Biochemist: An arginine stands out among the helices at this site on a HEAT repeat domain-containing protein from Neisseriaceae. Our binder is a nanobody, and numbering runs sequentially along each chain, with no antibody scheme.

The target is: MTDKSKTEKLISSDDKQSVIDGILDMVFNSKAYEVPWISEKLMELSKNKDLDIAGLSLTCFGHLARLHSNIGDYDKVIPLLHSKQDDPELQGRAEDALEDISLFLSENH

The starting nanobody is: QLQLVESGGGLVQAGGSMRLSCAASRNIDIYDMGWHRQAPGKQRELVADIIFERTKYADSVKGRFTISRDNTKNTVYLQMNSLKVEDTAVYYCAAEDLVTTEGYWGQGTQVTVSS

Structure prediction before any mutation:
Amino acid sequence: MTDKSKTEKLISSDDKQSVIDGILDMVFNSKAYEVPWISEKLMELSKNKDLDIAGLSLTCFGHLARLHSNIGDYDKVIPLLHSKQDDPELQGRAEDALEDISLFLSENH
Amino acid sequence: QLQLVESGGGLVQAGGSMRLSCAASRNIDIYDMGWHRQAPGKQRELVADIIFERTKYADSVKGRFTISRDNTKNTVYLQMNSLKVEDTAVYYCAAEDLVTTEGYWGQGTQVTVSS
């Protein structure tokens, strides 16, 4: 992300599209050293009541794995994703992320 | 609904080059765009994808193929260089909405590499 302050304002907005735009910018314009911070923000956003925001936040862990071979704190992220597999509205998003993580983190060996 | 139309396939000699195009019916800014291929008797495999400016490639094509996008034309390209007979396949353009995860496929274009 090129502007952390702007991204923080976007993801904290009451406007749904602003939050989505912020998530997309912080993940897909991310640098490797930013992953721990981005991962923490994604975990916070995964609790959002809006299913598009929460779902995008979960699938973005898979995108971090593809982009950087790094999802941040593995011991926090993996249990979070597993906890969503029992949620009928977010199960698919969590499964997509876990599949990407398995594929792209395992390829670092 | 997003529609994808591939073009640029055909017959090419080994060692040759070819460029595939995928025209999208609407803006592709927030889509994961990719190329997949399916050789006769084999499973469809990812060749390359692009999300914004970030690219990933299958090991079998690294250094030979280049994916790119022109969002002003809603078009994705696959430049294929140093073609081998084993690159012979039907090539499919694919798109995935980054927000909703809904996926779309083109009809495919045949690439045939002759020795």

How do they meet?

Structural biologist: That arginine, target Arg66, forms a salt bridge with Asp49 in the nanobody's CDR2 loop, which also covers target Phe28. CDR1 touches target Leu24, and CDR3 reaches target Ile20 and Arg93. However believable they seem, all these structures and outcomes are computed, not measured.

Biochemist: What does the first step, p.Thr100Ala + p.Thr101Asn in CDR3, do?

Structural biologist: It ranks worse than the start. Binder Thr101 originally rests against target Arg93, which Thr100 grazes. The variant cannot be placed reliably, so its contacts are unknown.

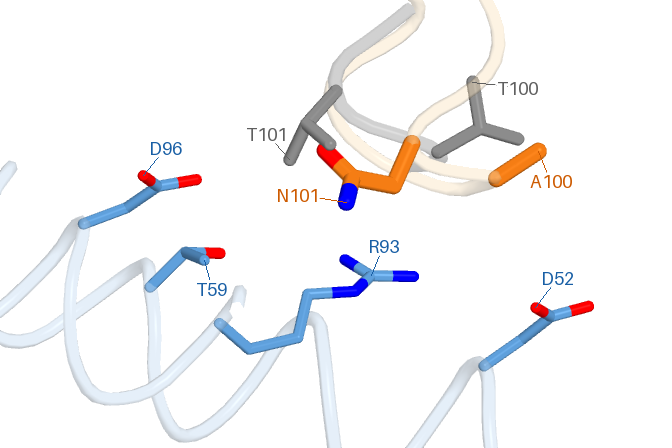
Binder p.Thr100Ala + p.Thr101Asn near target Arg93 and Asp96, with old side chains gray, new ones orange and target residues blue. In every panel, a dashed line is a polar contact in that particular model; only those that persist from model to model count as bonds in the text.

Biochemist: And p.Ile51Glu in CDR2?

Structural biologist: That is computed to be unfavorable. The isoleucine packs against target Phe28 and Arg66. Glutamate yields no dependable model, but a charge probably suits the aromatic neighbor poorly.

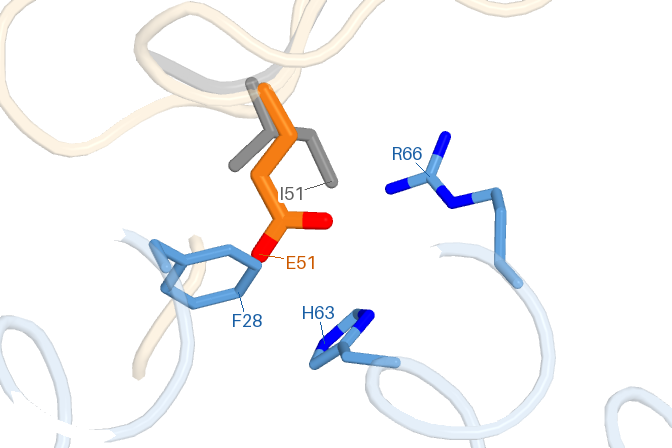
Binder p.Ile51Glu, laid onto the earlier pose, with target Phe28, His63 and Arg66.

Biochemist: What about p.Val99Leu in CDR3?

Structural biologist: It ranks worse. The valine touches target Ile20 while its backbone hydrogen-bonds to target Arg93. A longer side chain may disturb that fit, though the variant's placement is uncertain.

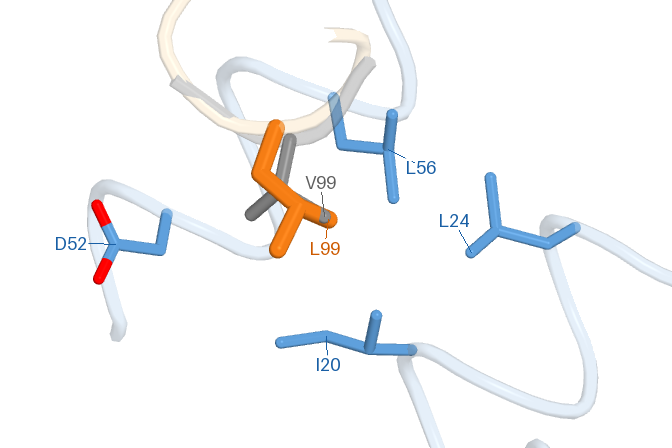
Binder p.Val99Leu with target Ile20, Leu24, Asp52 and Leu56.

Biochemist: How does p.Asp49Ile + p.Lys56Ile in CDR2 fare?

Structural biologist: The pair is predicted to destabilize the complex. Isoleucine cannot keep the aspartate's salt bridge to target Arg66, which the lysine only brushes. That is a plausible cost, but no trustworthy structure emerges.

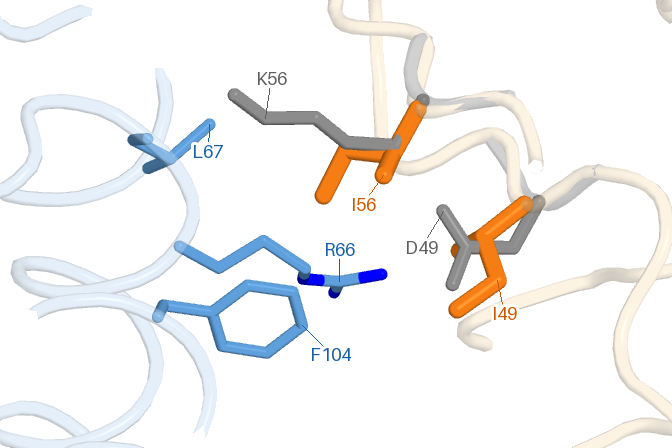
Binder p.Asp49Ile + p.Lys56Ile, laid onto the earlier pose, with target Arg66, Leu67 and Phe104.

Biochemist: And p.Arg54Val + p.Lys56Glu, in the same loop?

Structural biologist: This ranks far better and becomes the running best. Binder Arg54 hydrogen-bonds to the backbone of target Phe28 and Ser30 and touches target Leu67. Valine keeps only the Leu67 contact, but its own backbone bonds to target Arg66. Binder Glu56 settles against target Arg66 and Phe104, while binder Leu98 eases off target Phe28. Removing positive charge near the target arginine probably helps, though neither mutation is isolated.

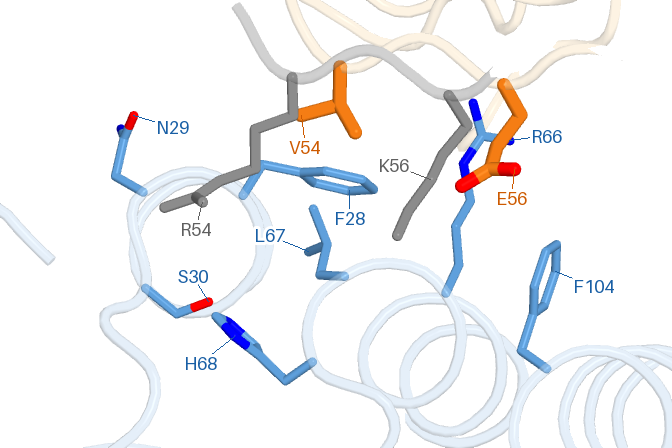
Binder p.Arg54Val + p.Lys56Glu with target Phe28, Ser30, Arg66, Leu67 and Phe104.

Biochemist: What follows from p.Val54Phe?

Structural biologist: It is predicted to stabilize the complex and is carried forward. Phenylalanine retains the backbone bond to target Arg66 and the packing against Leu67, and also reaches target Phe28. The added aromatic contact likely explains the gain.

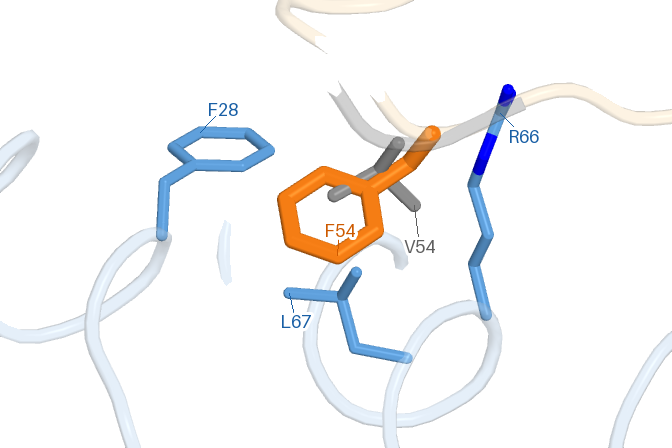
Binder p.Val54Phe with target Phe28, Arg66 and Leu67.

Biochemist: How about p.Val99Tyr?

Structural biologist: That ranks far worse. In the running best, the valine nestles against target Ile20 and Asp52, its backbone still bonded to Arg93. Tyrosine leaves the binding arrangement unresolved and may simply be too large.

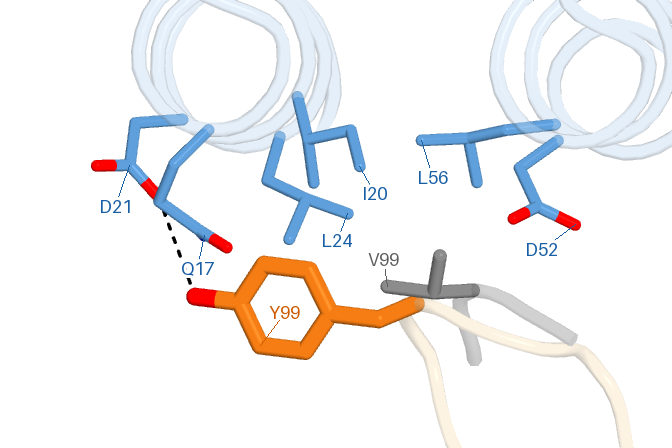
Binder p.Val99Tyr with target Ile20, Asp21 and Asp52.

Biochemist: And p.Ile50Gln + p.Val99Arg, across CDR2 and CDR3?

Structural biologist: They are computed to be strongly unfavorable. The isoleucine only skims target Arg66, so I suspect the replacement of compact valine by a long, charged chain beside target Ile20. There is no reliable model to check that.

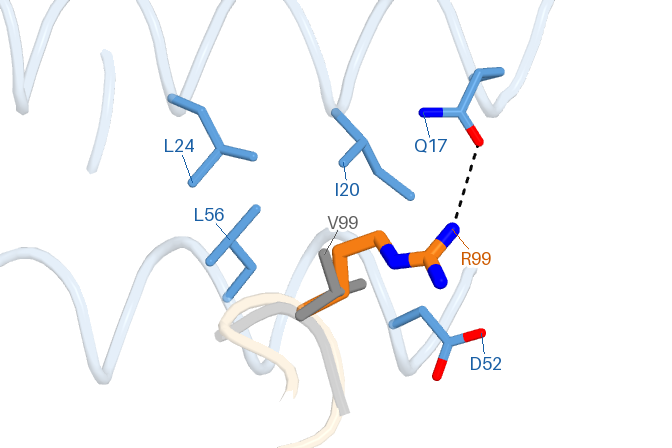
Binder p.Val99Arg with target Ile20, Leu24 and Asp52.

Biochemist: What does p.Ile51Phe + p.Leu98Tyr do?

Structural biologist: It ranks far worse. Beforehand, the isoleucine lies against target Phe28 and Arg66, and the CDR3 leucine lightly touches the patch around target Leu24 and Phe28. Afterward the nanobody sits differently, with both new rings against target Leu24. Perhaps the original arrangement cannot hold the extra bulk.

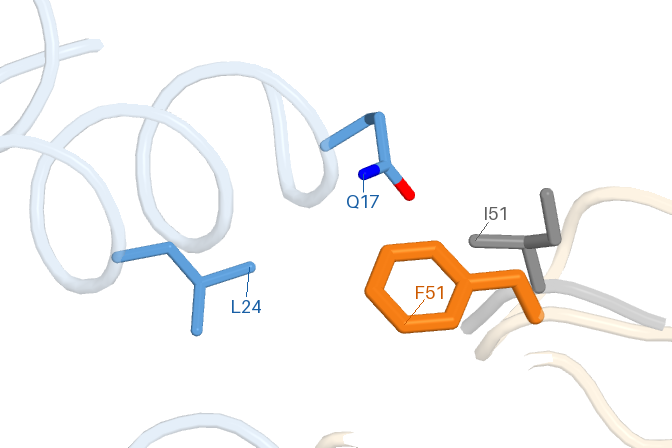
Binder p.Ile51Phe, with the old binder laid onto the new pose, near target Gln17 and Leu24.

Biochemist: And p.Ile51Trp + p.Thr55Glu in CDR2?

Structural biologist: This step is predicted to destabilize the complex greatly. The threonine hardly meets target Arg66, whereas tryptophan must fit where isoleucine packs against target Phe28 and Arg66. Crowding is my guess, since no convincing placement results.

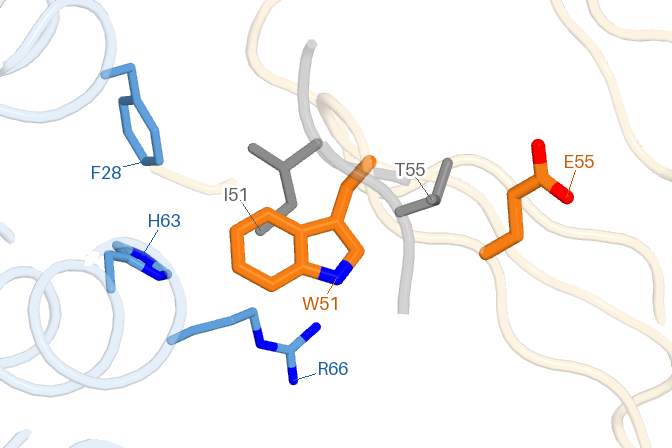
Binder p.Ile51Trp + p.Thr55Glu with target Phe28, His63 and Arg66.

Biochemist: Where does p.Asp32Glu + p.Val99Gln rank?

Structural biologist: Far worse than the running best. The CDR1 aspartate makes only glancing contact with target Arg66, and glutamine puts a polar group where valine meets target Ile20. The new geometry is uncertain, but the result resembles the earlier replacements of binder Val99.

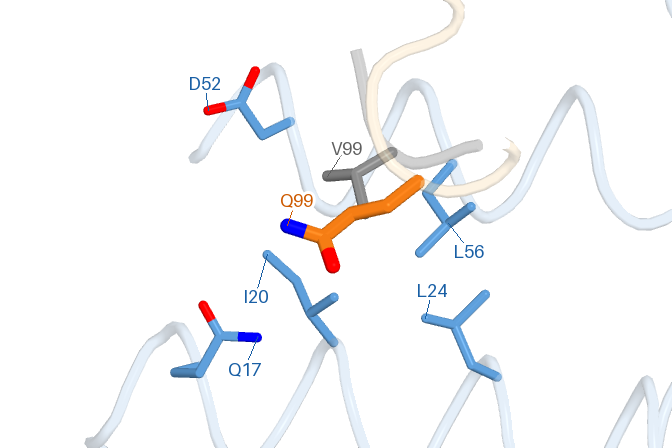
Binder p.Val99Gln with target Ile20, Asp52 and Leu56.

Biochemist: What about p.Ile51Leu + p.Phe54Leu?

Structural biologist: The pair is computed to be very unfavorable. Binder Leu51 keeps target Phe28 but loses Arg66. Binder Leu54 touches target Arg66 and Leu67, without the Phe28 contact or the backbone bond. Even a new salt bridge from binder Glu56 to target Arg66 does not compensate, suggesting that shape matters here beyond hydrophobicity.

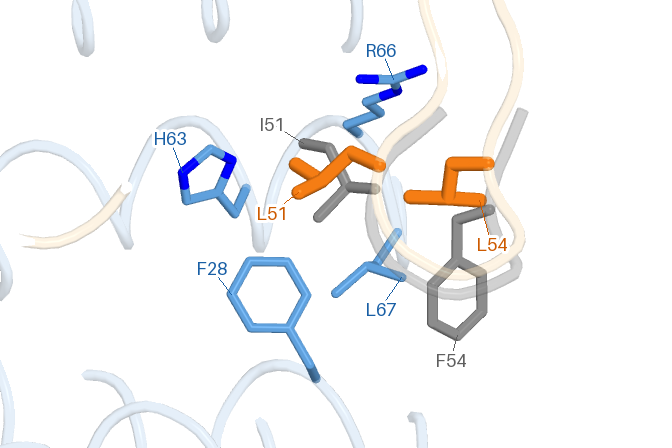
Binder p.Ile51Leu + p.Phe54Leu with target Phe28, Arg66 and Leu67.

Biochemist: And p.Ile30Arg + p.Thr101Gly, in CDR1 and CDR3?

Structural biologist: That ranks better, and both mutations join the running best. The isoleucine has no consistent contact by now, whereas arginine forms a salt bridge with target Asp21 and lies against Leu24. Glycine gives up most of the packing on target Arg93, but the backbone of binder Thr100 gains a hydrogen bond to it. Either the charge pair or a more pliable loop could contribute.

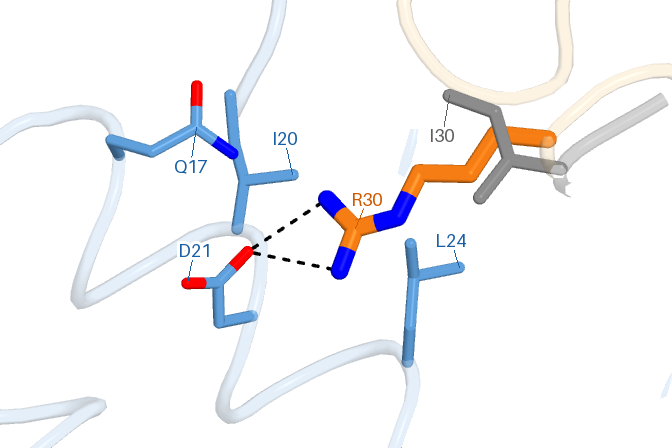
Binder p.Ile30Arg with target Gln17, Ile20, Asp21 and Leu24.

Biochemist: How does p.Asp49Leu fare?

Structural biologist: It is predicted to destabilize the complex substantially. Leucine still touches target Arg66, but the salt bridge goes, as does the backbone bond from binder Phe54. Binder Asp32 pairs with the arginine instead, so the location of the negative charge appears to matter.

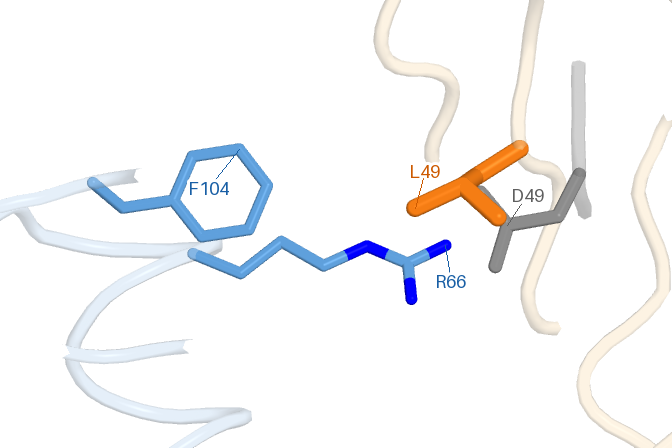
Binder p.Asp49Leu with target Arg66 and Phe104.

Biochemist: And p.Arg30Ile + p.Val99Ile?

Structural biologist: Together they rank worse. Binder Ile99 preserves valine's contacts, while Ile30 gives up those with target Asp21 and Leu24. That points toward the lost arginine, although a cost from the larger Ile99 remains possible.

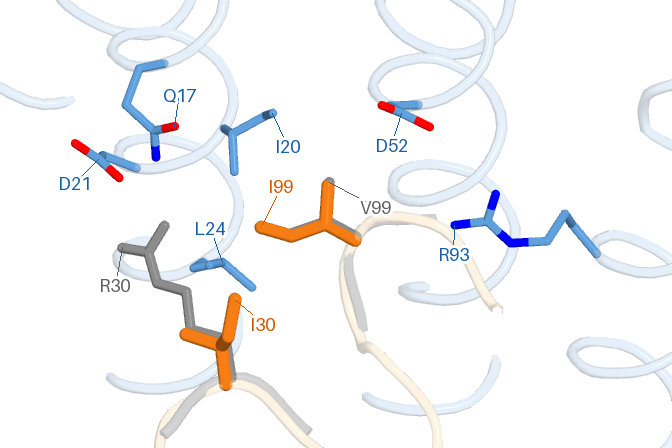
Binder p.Arg30Ile + p.Val99Ile with target Ile20, Asp21, Leu24, Asp52 and Arg93.

Biochemist: What happens with p.Asp49Gln + p.Ile51Leu?

Structural biologist: This is computed to be highly unfavorable. Neutral glutamine scarcely reaches target Arg66, and the new leucine holds only target Phe28. Binder Leu98 gains packing against target Leu24 and Phe28, apparently too little to offset the looser hold on the arginine.

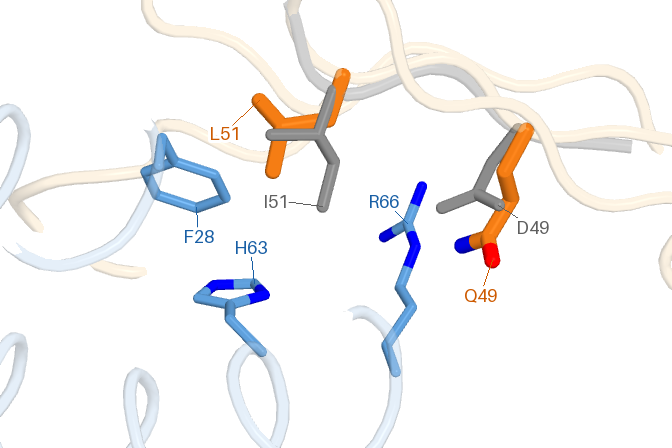
Binder p.Asp49Gln + p.Ile51Leu with target Phe28, His63 and Arg66.

Biochemist: How about p.Glu96Arg in CDR3?

Structural biologist: The ranking is essentially unchanged, and glutamate stays. It sits near the like-charged target Asp96, so reversing its charge might be expected to help, yet arginine makes only marginal contact there. The repulsion may matter little.

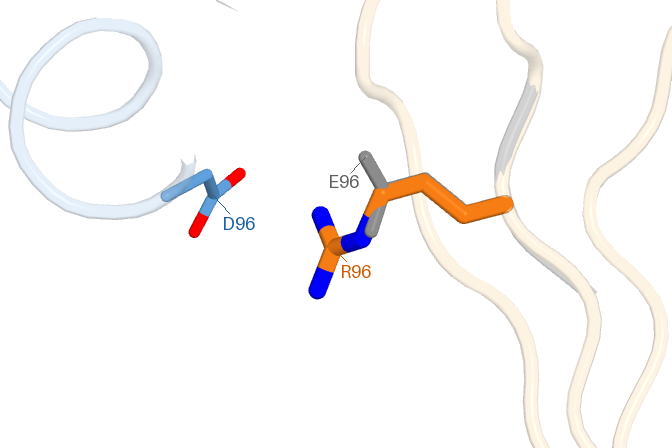
Binder p.Glu96Arg with target Asp96.

Biochemist: And p.Phe52Val + p.Thr100Val, in CDR2 and CDR3?

Structural biologist: They rank far worse. Binder Val52 still meets target Phe28, and binder Leu98 gains contact with that ring, but binder Phe54 loses it. Binder Val100 just brushes target Asp52 and Arg93, without threonine's backbone bond to the latter. Either loop could be responsible.

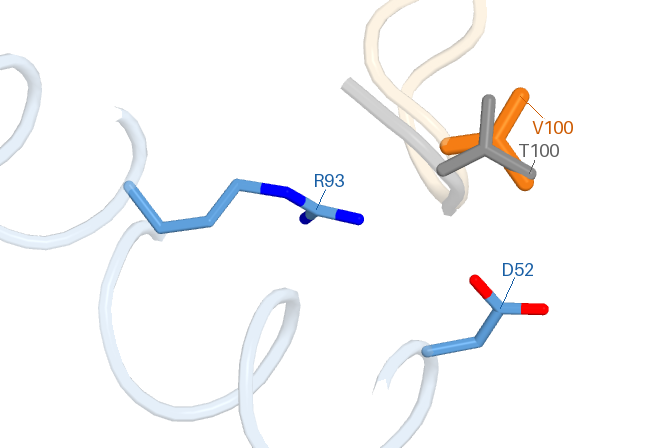
Binder p.Thr100Val with target Asp52 and Arg93.

Biochemist: Which design ranks best overall?

Structural biologist: The one carrying p.Ile30Arg + p.Arg54Phe + p.Lys56Glu + p.Thr101Gly. It ranks far better than the start, and its interface is predicted with confidence.

Its sequence is: QLQLVESGGGLVQAGGSMRLSCAASRNIDRYDMGWHRQAPGKQRELVADIIFEFTEYADSVKGRFTISRDNTKNTVYLQMNSLKVEDTAVYYCAAEDLVTGEGYWGQGTQVTVSS

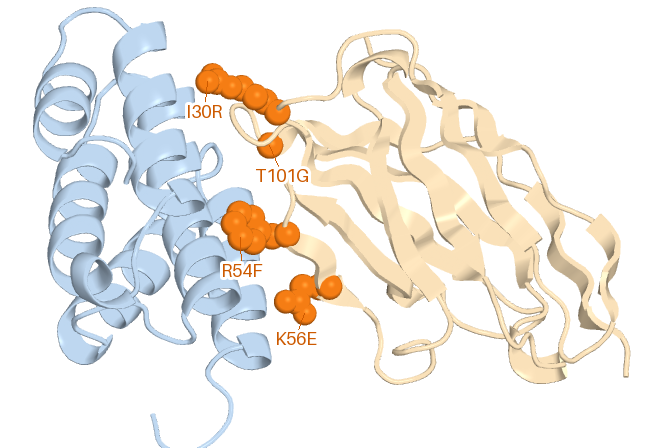
The whole final complex, with the target pale blue, the binder pale orange and side chains that differ from the start as orange spheres.

Biochemist: So what does this target want from a binder?

Structural biologist: The predictions favor a CDR2 that surrounds target Arg66 and Phe28. On the binder, that means Asp49 for the salt bridge, branched Ile51 against both residues, and aromatic Phe52 and Phe54 against the target ring, with Glu56 alongside the arginine. In CDR3 they favor compact Val99 against target Ile20, with backbone bonds from binder Val99 and Thr100 to target Arg93. Binder Arg30, facing target Asp21, is favored together with Gly101.

They argue against neutralizing binder position 49, enlarging 99, or putting charge or bulky rings at 51, and probably against keeping positive residues at 54 and 56. Preferences seen only in paired mutations are the least certain.